Engineer: How does our starting nanobody sit on its target, the His-Xaa-Ser system protein HxsD from Pseudomonadota?

Target: MGTETAVTFDANVFSLETVKRALYRCSDQSQFDITSEGGAITVTFSAIDPDGLADKIRNEVLDQDLRDTLSKETANVRTLILANAFSDTGLIR

Starting design: QVQLQESGGGLVQAGGSLRLSCTTSGFTFSRYSLSWFRQAPGEEREFVGAIFWSGANPYYADSVKGRFTISRDNAKNTFYLQMNSLKTEDTAVYYCAAIRDPYYISTSSGSYDYWGQGTQVTVSS

Co-folded model of the target and the binder:
């Protein structure tokens, strides 16, 4: 049985979806409760090594934030490429 | 060099109030989140509450919610803990701690890089 620990992220900086995706990458280490309230996203967990898991969660959220940014930019480029490919055929309105 | 110093501790009767101060130096406040922890004899350090630099709402442990208020005065480089409706269970050494991440707070004491020396709060019945 581990100590219940919480980590909290500024929701003006990180989206709830980003935090959720990061936690999926940590799902083998604990079960997580997520709340979003008052401009904060709070992740609650129990762990034998709460400092270590807290550090991992923070790092995964930062990494996921970068991944989400890159994915969004790639999707926009992909959408533009498809729009150009279909514009001569009249398939894109 | 980063320095944190607590003050304002003392002896108070149950139901009373105290305000703790944490004076900071040697760093830029906008790069840090600040937290209060406390430690009773023979126990682990316990999270009390914290505030993001970014201005998000303060986050409190359930045991102090509604009784304690955290604030910060950036012009004075000072971080406050207003403790009201004190209980004997609140008796502890209170610590100010900082982590170099303005957007992240942890209830785990091991996440914090900088610590003050502590100030004793004793609540008598």
């Amino acid at each position: 049985m581990g100590t219940e620990t919480a980590v909290t992220f500024d929701a003006n900086v990180f989206s709830l979806e980003t935090v959720k995706r990061a936690l999926y990458r940590c799902s083998d280490q604990s079960q997580f409760d997520i709340t979003s309230e008052g401009g904060a996203i709070t992740v609650t967990f129990s762990a034998i090594d709460p400092d270590g898991l807290a550090d991992k969660i923070r790092n995964e959220v930062l990494d996921q934030d970068l991944r989400d940014t890159l994915s969004k930019e790639t999707a926009n480029v992909r959408t533009l490429i498809l729009a150009n490919a279909f514009s001569d055929t009249g398939l894109i309105r | 060099q980063v320095q944190l110093q607590e003050s304002g501790g003392g002896l108070v009767q149950a139901g009373g109030s105290l305000r703790l101060s944490c004076t900071t130096s040697g760093f830029t406040f906008s790069r840090y989140s600040l937290s209060w922890f406390r430690q009773a004899p023979g126990e682990e350090r316990e999270f009390v509450g914290a505030i993001f630099w970014s201005g998000a709402n303060p986050y409190y442990a359930d045991s102090v919610k509604g009784r304690f208020t955290i604030s910060r005065d950036n012009a004075k480089n000072t971080f406050y803990l207003q403790m009201n409706s004190l209980k004997t269970e609140d008796t502890a050494v209170y610590y100010c701690a900082a982590i170099r991440d303005p957007y992240y707070i942890s209830t785990s004491s091991g996440s914090y890089d900088y610590w003050g020396q502590g100030t004793q709060v004793t609540v008598s019945s």

Analyst: Every structure and binding outcome here is computed, not measured. Numbering is sequential along each chain. In the binder's CDR3, Tyr103, Ile105 and Thr107 pair backbone to backbone with Asp10, Thr8 and Ala6 of a target strand, while Asp101 and Ser108 reach the target's helical Arg58 and Asp51. From CDR2, Phe52 rests on that same strand. Each step is compared with the parent, the best design so far.

Engineer: Take Asp101Glu, Tyr103Phe and Gly110Glu in CDR3. Asp101 forms a salt bridge with target Arg58, Tyr103 lies against target Asp10 and Val13, and Gly110 grazes target Asp51. Do these changes disrupt association?

Analyst: Yes, predicted association is disrupted, so the parent stays. No reliable pose emerges. Glu110 might repel target Asp51, but the three effects can't be separated.

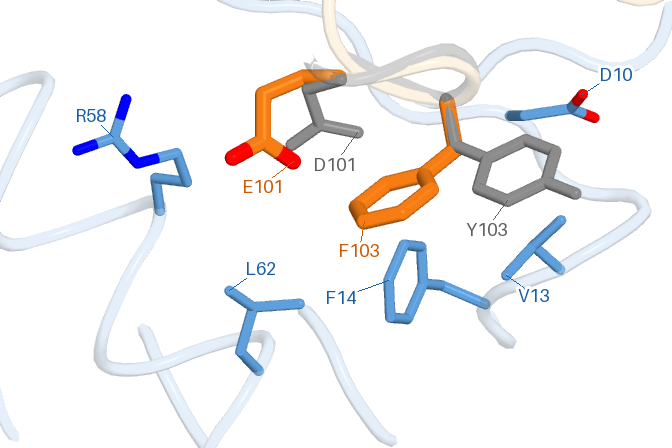
Tyr103Phe and Asp101Glu near target Asp10, Val13 and Arg58, with old side chains gray, new ones orange and target residues blue. In every panel, a dashed line is a polar contact in that particular model; only those that persist from model to model count as bonds in the text.

Engineer: Binder Pro58 has no lasting contact, while Arg100 and Gly110 brush target Arg58 and Asp51. Do Pro58Ala, Arg100Ser and Gly110Ser strengthen or weaken the complex?

Analyst: They weaken it in the prediction and are dropped. The binder's placement is uncertain, so contacts offer no explanation. Replacing proline and glycine may alter the loops' preferred shapes.

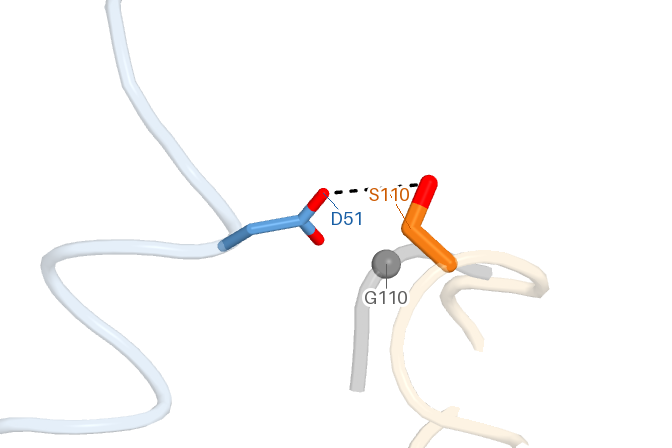
Gly110Ser beside target Asp51.

Engineer: Tyr104 lies against target Val7, Phe9 and Arg58 and hydrogen-bonds to target Ala54's backbone. Ser106 skims target Ala6, Val7 and Ala54, and Thr107 bonds to target Ala6. Tighter or looser binding after Tyr104Phe, Ser106Ala and Thr107Ala?

Analyst: Tighter, as modelled, and this becomes the parent. Phe104 keeps the ring contacts and Ala107 the backbone pairing, though the side-chain hydrogen bonds go. Perhaps the hydroxyls didn't repay the cost of shedding water, but no single change can take credit.

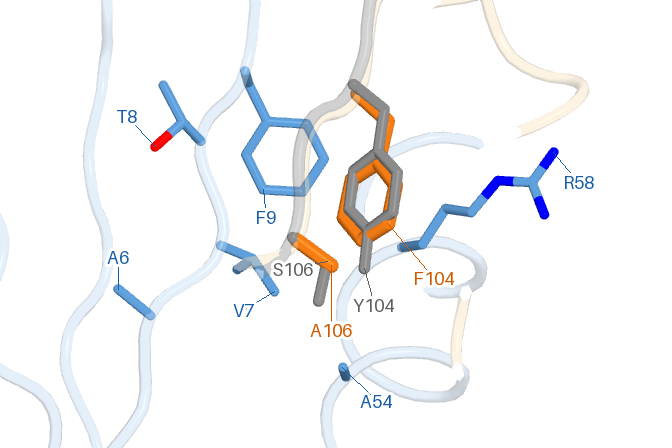
Tyr104Phe and Ser106Ala among target Val7, Phe9, Ala54 and Arg58.

Engineer: Phe104 now sits against target Val7, Phe9 and Arg58. Tell me plainly whether Phe104Arg helps or harms binding.

Analyst: It harms predicted binding greatly, so Phe104 stays. There is no dependable pose, but arginine probably suits this spot poorly, bringing positive charge to a hydrophobic patch beside target Arg58.

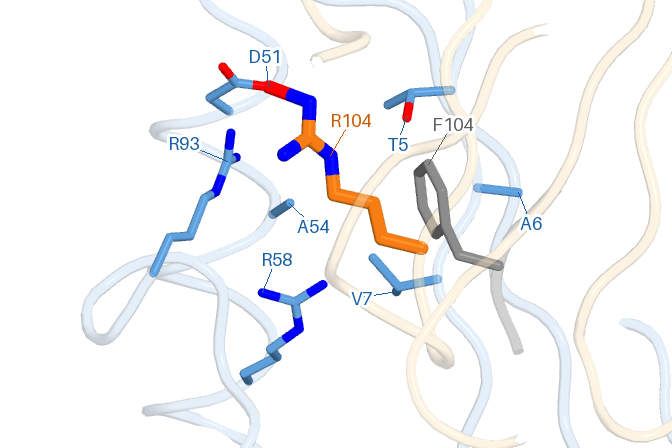
Phe104Arg near target Val7, Ala54 and Arg58.

Engineer: CDR3's Ser111 only just reaches the target helix at Asp51, Ala54 and Asp55. Does Ser111Phe disrupt association?

Analyst: No, computed association is promoted, and the change is carried forward. The ring settles against all three residues, plausibly covering helix surface that serine is too small to cover.

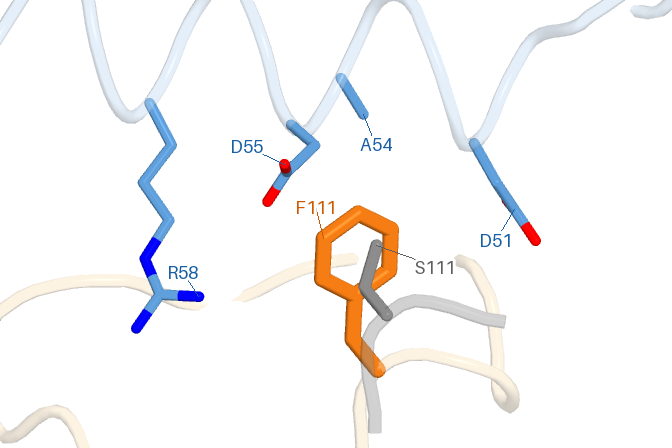
Ser111Phe beside target Asp51, Ala54 and Asp55.

Engineer: CDR2's Tyr59 contacts target Thr8 and Thr42, Arg100 grazes target Arg58, and Ile105 both pairs with and leans on target Thr8. Do Tyr59His, Arg100Ser and Ile105Thr strengthen or weaken the complex?

Analyst: They are predicted to strengthen it, giving a new parent. His59 still touches target Thr8, Thr105 keeps only the backbone bond, and Ser100 remains marginal. Packing against target Thr42 and Gly38 is lost, so the contacts don't explain the gain.

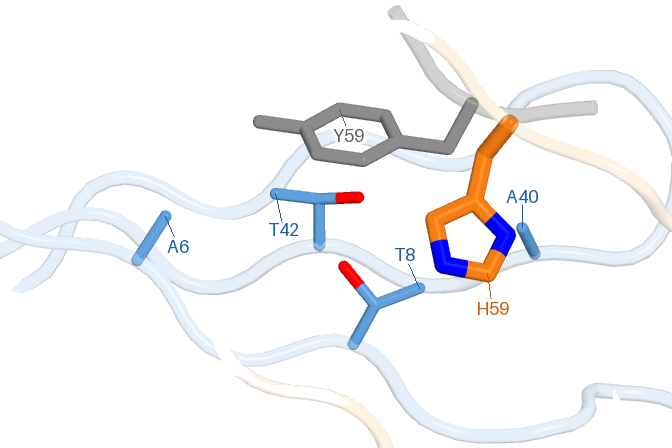
Tyr59His near target Thr8 and Thr42.

Engineer: Phe52 covers target Thr8, Phe9 and Asp10, Ser100 brushes target Arg58, and Thr105 pairs with target Thr8. Tighter or looser after Phe52Leu, Ser100Arg and Thr105Tyr?

Analyst: Far looser, by prediction, so the parent stands. Leu52 reaches only target Asp10, and Arg100 adds little. Tyr105 leans on target Thr8 while binder His59 loses that contact. Reduced CDR2 coverage of the strand may contribute.

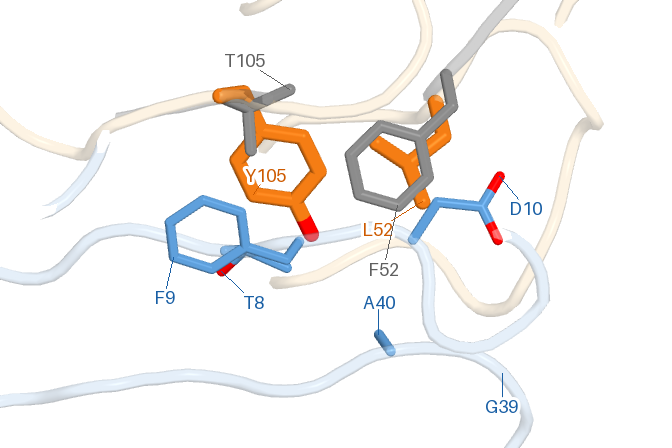
Phe52Leu and Thr105Tyr along target Thr8, Phe9 and Asp10.

Engineer: Ala106 makes only glancing contact with target Ala6 and Val7. Tell me plainly whether Ala106Met helps or harms.

Analyst: It harms modelled binding, and alanine stays. Methionine actually touches more, meeting target Thr5, Val7, Pro50 and Ala54. Its bulk may strain the fit between strand and helix: extra contact need not be favorable.

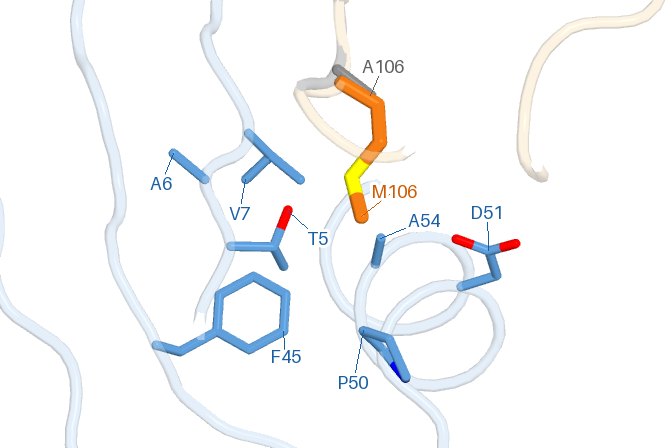
Ala106Met among target Thr5, Val7, Pro50 and Ala54.

Engineer: CDR2's Asn57 now hydrogen-bonds to target Asp10 and Gly39. Ser108 bonds to target Asp51, which Gly110 skims. Do Asn57Arg, Ser108Arg and Gly110Glu disrupt association?

Analyst: No, predicted association is essentially unaffected, and the parent is kept. Arg57 pairs with target Gly38's backbone. Arg108 forms a salt bridge with target Asp51, but Glu110 puts a negative charge beside that same aspartate, so gains and losses may cancel.

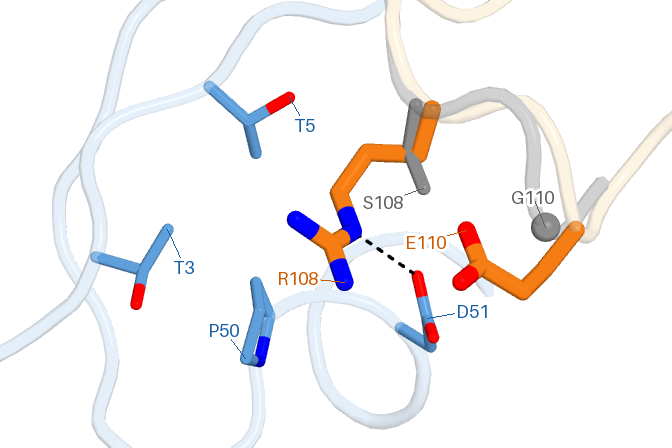
Ser108Arg and Gly110Glu near target Thr5, Pro50 and Asp51.

Engineer: Phe111 rests on target Asp51, Ala54 and Asp55. Does the reversal Phe111Ser strengthen or weaken the complex?

Analyst: It does neither, as computed, and the parent keeps Phe111. Serine merely brushes the helix, and binder Asp101 loses its packing against target Arg58. The contacts don't explain this tolerance; the ring's earlier benefit may depend on the surrounding sequence.

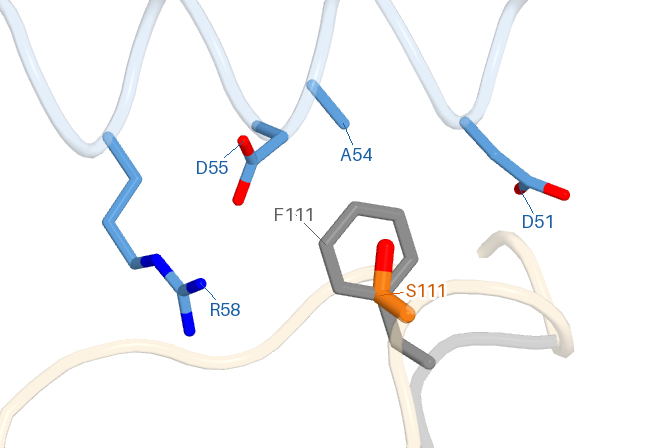
Phe111Ser beside target Asp51, Ala54 and Asp55.

Engineer: Asn57 bonds to target Asp10 and Gly39, Ile99 grazes target Arg58, and Ala106 skims target Ala6 and Val7. Tighter or looser after Asn57His, Ile99Glu and Ala106Phe?

Analyst: Looser, in the prediction, so none is kept. Glu99 gains a salt bridge to target Arg58, but His57 trades the old bonds for one to target Gly38. Phe106 presses on target Val7 and Arg58, while binder Phe104 leaves Val7 for target Phe14 and Leu62. The added ring may be crowding its neighbor aside.

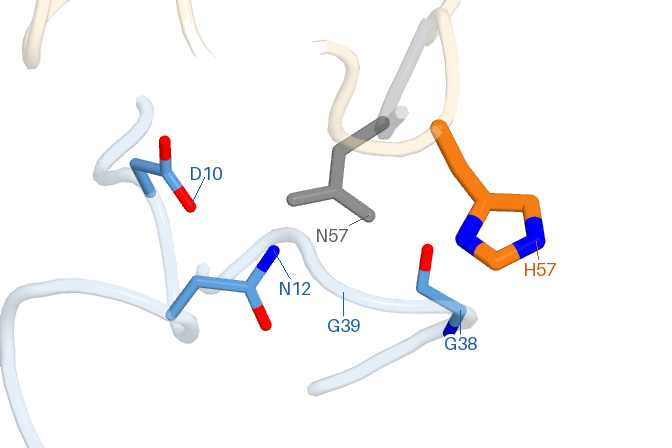
Asn57His near target Asp10, Gly38 and Gly39.

Engineer: Asn57 has those same bonds, Phe104 contacts target Val7, Phe9 and Arg58, and Thr105 pairs with target Thr8. Tell me plainly whether Asn57Arg, Phe104Tyr and Thr105Trp help or harm.

Analyst: They harm expected binding badly and are discarded, with no trustworthy pose. Arg57 and Tyr104 each fit in earlier designs, which casts suspicion on the bulky tryptophan without isolating it.

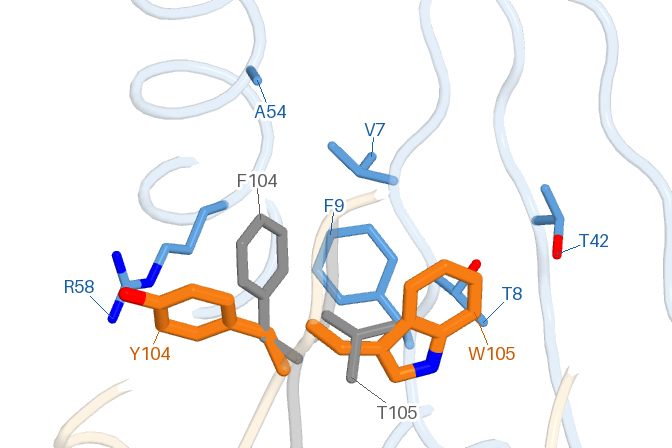
Phe104Tyr and Thr105Trp laid onto the parent's pose, near target Val7, Thr8 and Phe9.

Engineer: Ile99 brushes target Arg58, Asp101 forms the salt bridge to it, and Ser108 bonds to target Asp51. Do Ile99Phe, Asp101Tyr and Ser108Phe disrupt association?

Analyst: Yes, modelled association is severely disrupted, and the parent remains. No clear placement emerges. Three aromatic rings probably make poor partners for this charged helix, especially when two replace its polar partners.

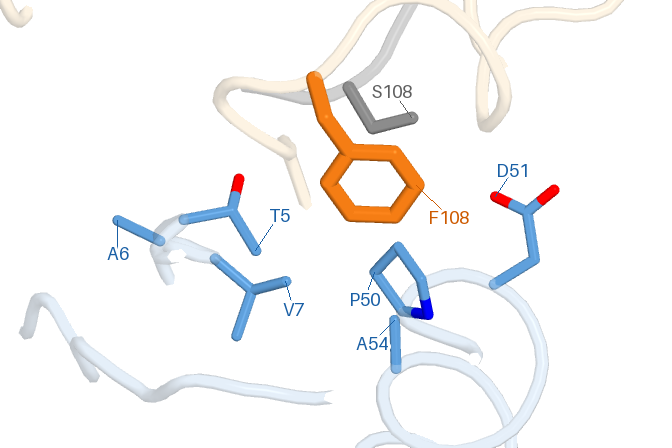
Ser108Phe near target Pro50, Asp51 and Ala54.

Engineer: Phe52 spans target Thr8 to Asp10, Asp101 pairs its charge with target Arg58, and Ala106 grazes target Ala6 and Val7. Do Phe52Met, Asp101Gln and Ala106Val strengthen or weaken the complex?

Analyst: They weaken it greatly, as predicted here, and aren't adopted. Met52 misses target Thr8, Gln101 touches target Arg58 without a salt bridge, and Val106 presses on target Val7. The lost ring and lost charge are both plausible causes.

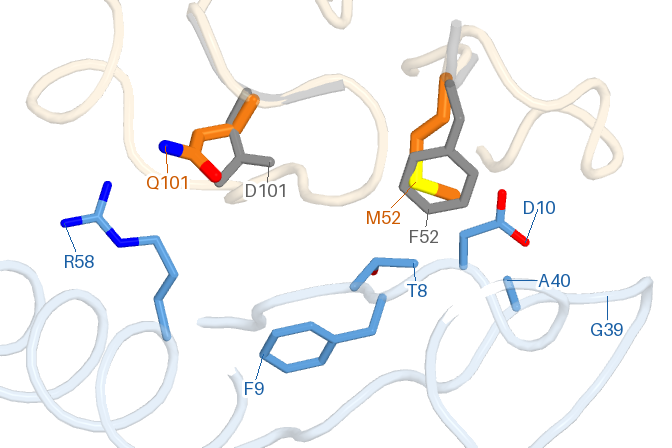
Phe52Met and Asp101Gln with target Thr8, Phe9, Asp10 and Arg58.

Engineer: Phe52 and Ala106 sit as before, and Tyr103 lies against target Asp10, Val13 and Phe14. Tighter or looser after Phe52Thr, Tyr103Met and Ala106Met?

Analyst: Far looser, by computation, so the parent holds. The pose is too uncertain to read. Met106 is unfavorable alone, and removing both rings around target Asp10 probably compounds that.

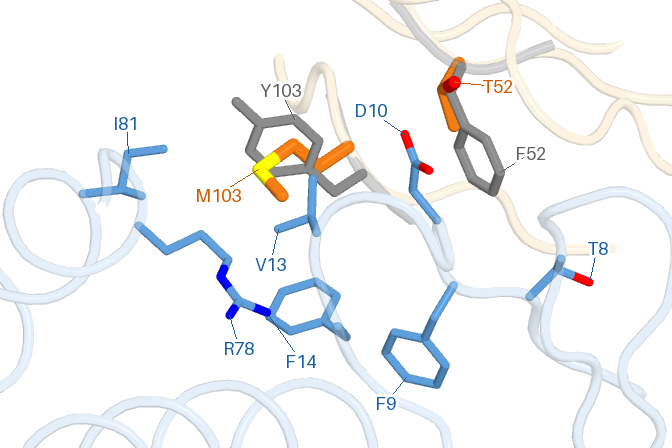
Tyr103Met and Phe52Thr laid onto the parent's pose, near target Phe9, Asp10, Val13 and Phe14.

Engineer: Phe52 covers the target strand, Phe104 meets target Val7, Phe9 and Arg58, and Phe111 lies on the target helix. Tell me plainly whether Phe52Tyr, Phe104Ser and Phe111His help or harm.

Analyst: They harm predicted binding severely, and the parent stays. No convincing pose results. Serine likely leaves the hydrophobic patch unfilled, though the other changes may contribute.

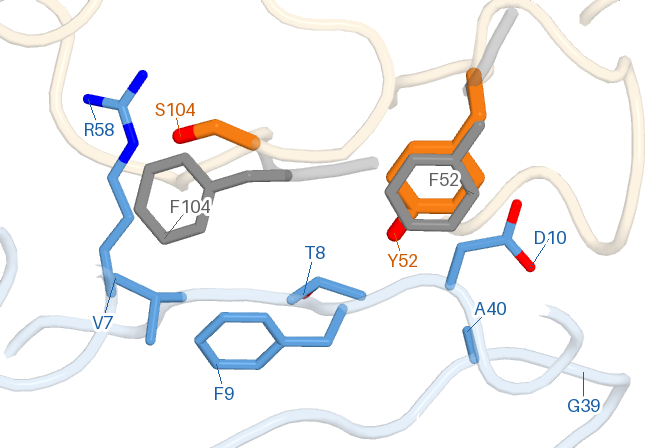
Phe52Tyr and Phe104Ser laid onto the parent's pose, near target Val7, Phe9, Asp10 and Arg58.

Engineer: Which design is best overall?

Analyst: The one carrying Tyr59His, Arg100Ser, Tyr104Phe, Ile105Thr, Ser106Ala, Thr107Ala and Ser111Phe. Its predicted binding is far better than the starting design's, with moderate confidence in the interface.

Final design: QVQLQESGGGLVQAGGSLRLSCTTSGFTFSRYSLSWFRQAPGEEREFVGAIFWSGANPHYADSVKGRFTISRDNAKNTFYLQMNSLKTEDTAVYYCAAISDPYFTAASSGFYDYWGQGTQVTVSS

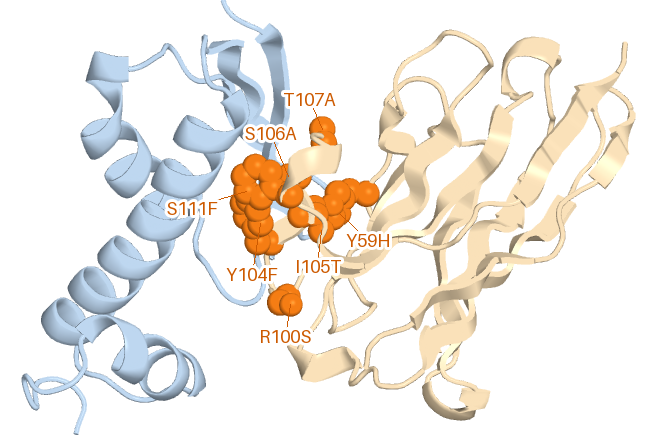
The whole final complex, with the target pale blue, the binder pale orange and side chains that differ from the start as orange spheres.

Engineer: What does this target want from a binder?

Analyst: The predictions favor a CDR3 whose backbone at 103, 105 and 107 pairs with the target strand, and a hydrophobic ring at 104 against target Val7, Phe9 and Arg58. They also favor keeping binder Phe52 and Tyr103 around target Asp10, and binder Asp101 opposite target Arg58, though that evidence comes from combined changes. At binder 108, serine or arginine can partner target Asp51, while a ring at 111 helps in one parent and seems dispensable in another.

They disfavor arginine at 104 and bulk at 106, even when it adds contacts. Less certainly, they argue against serine at 104, large aromatics at 105, and swapping the target helix's polar partners for rings.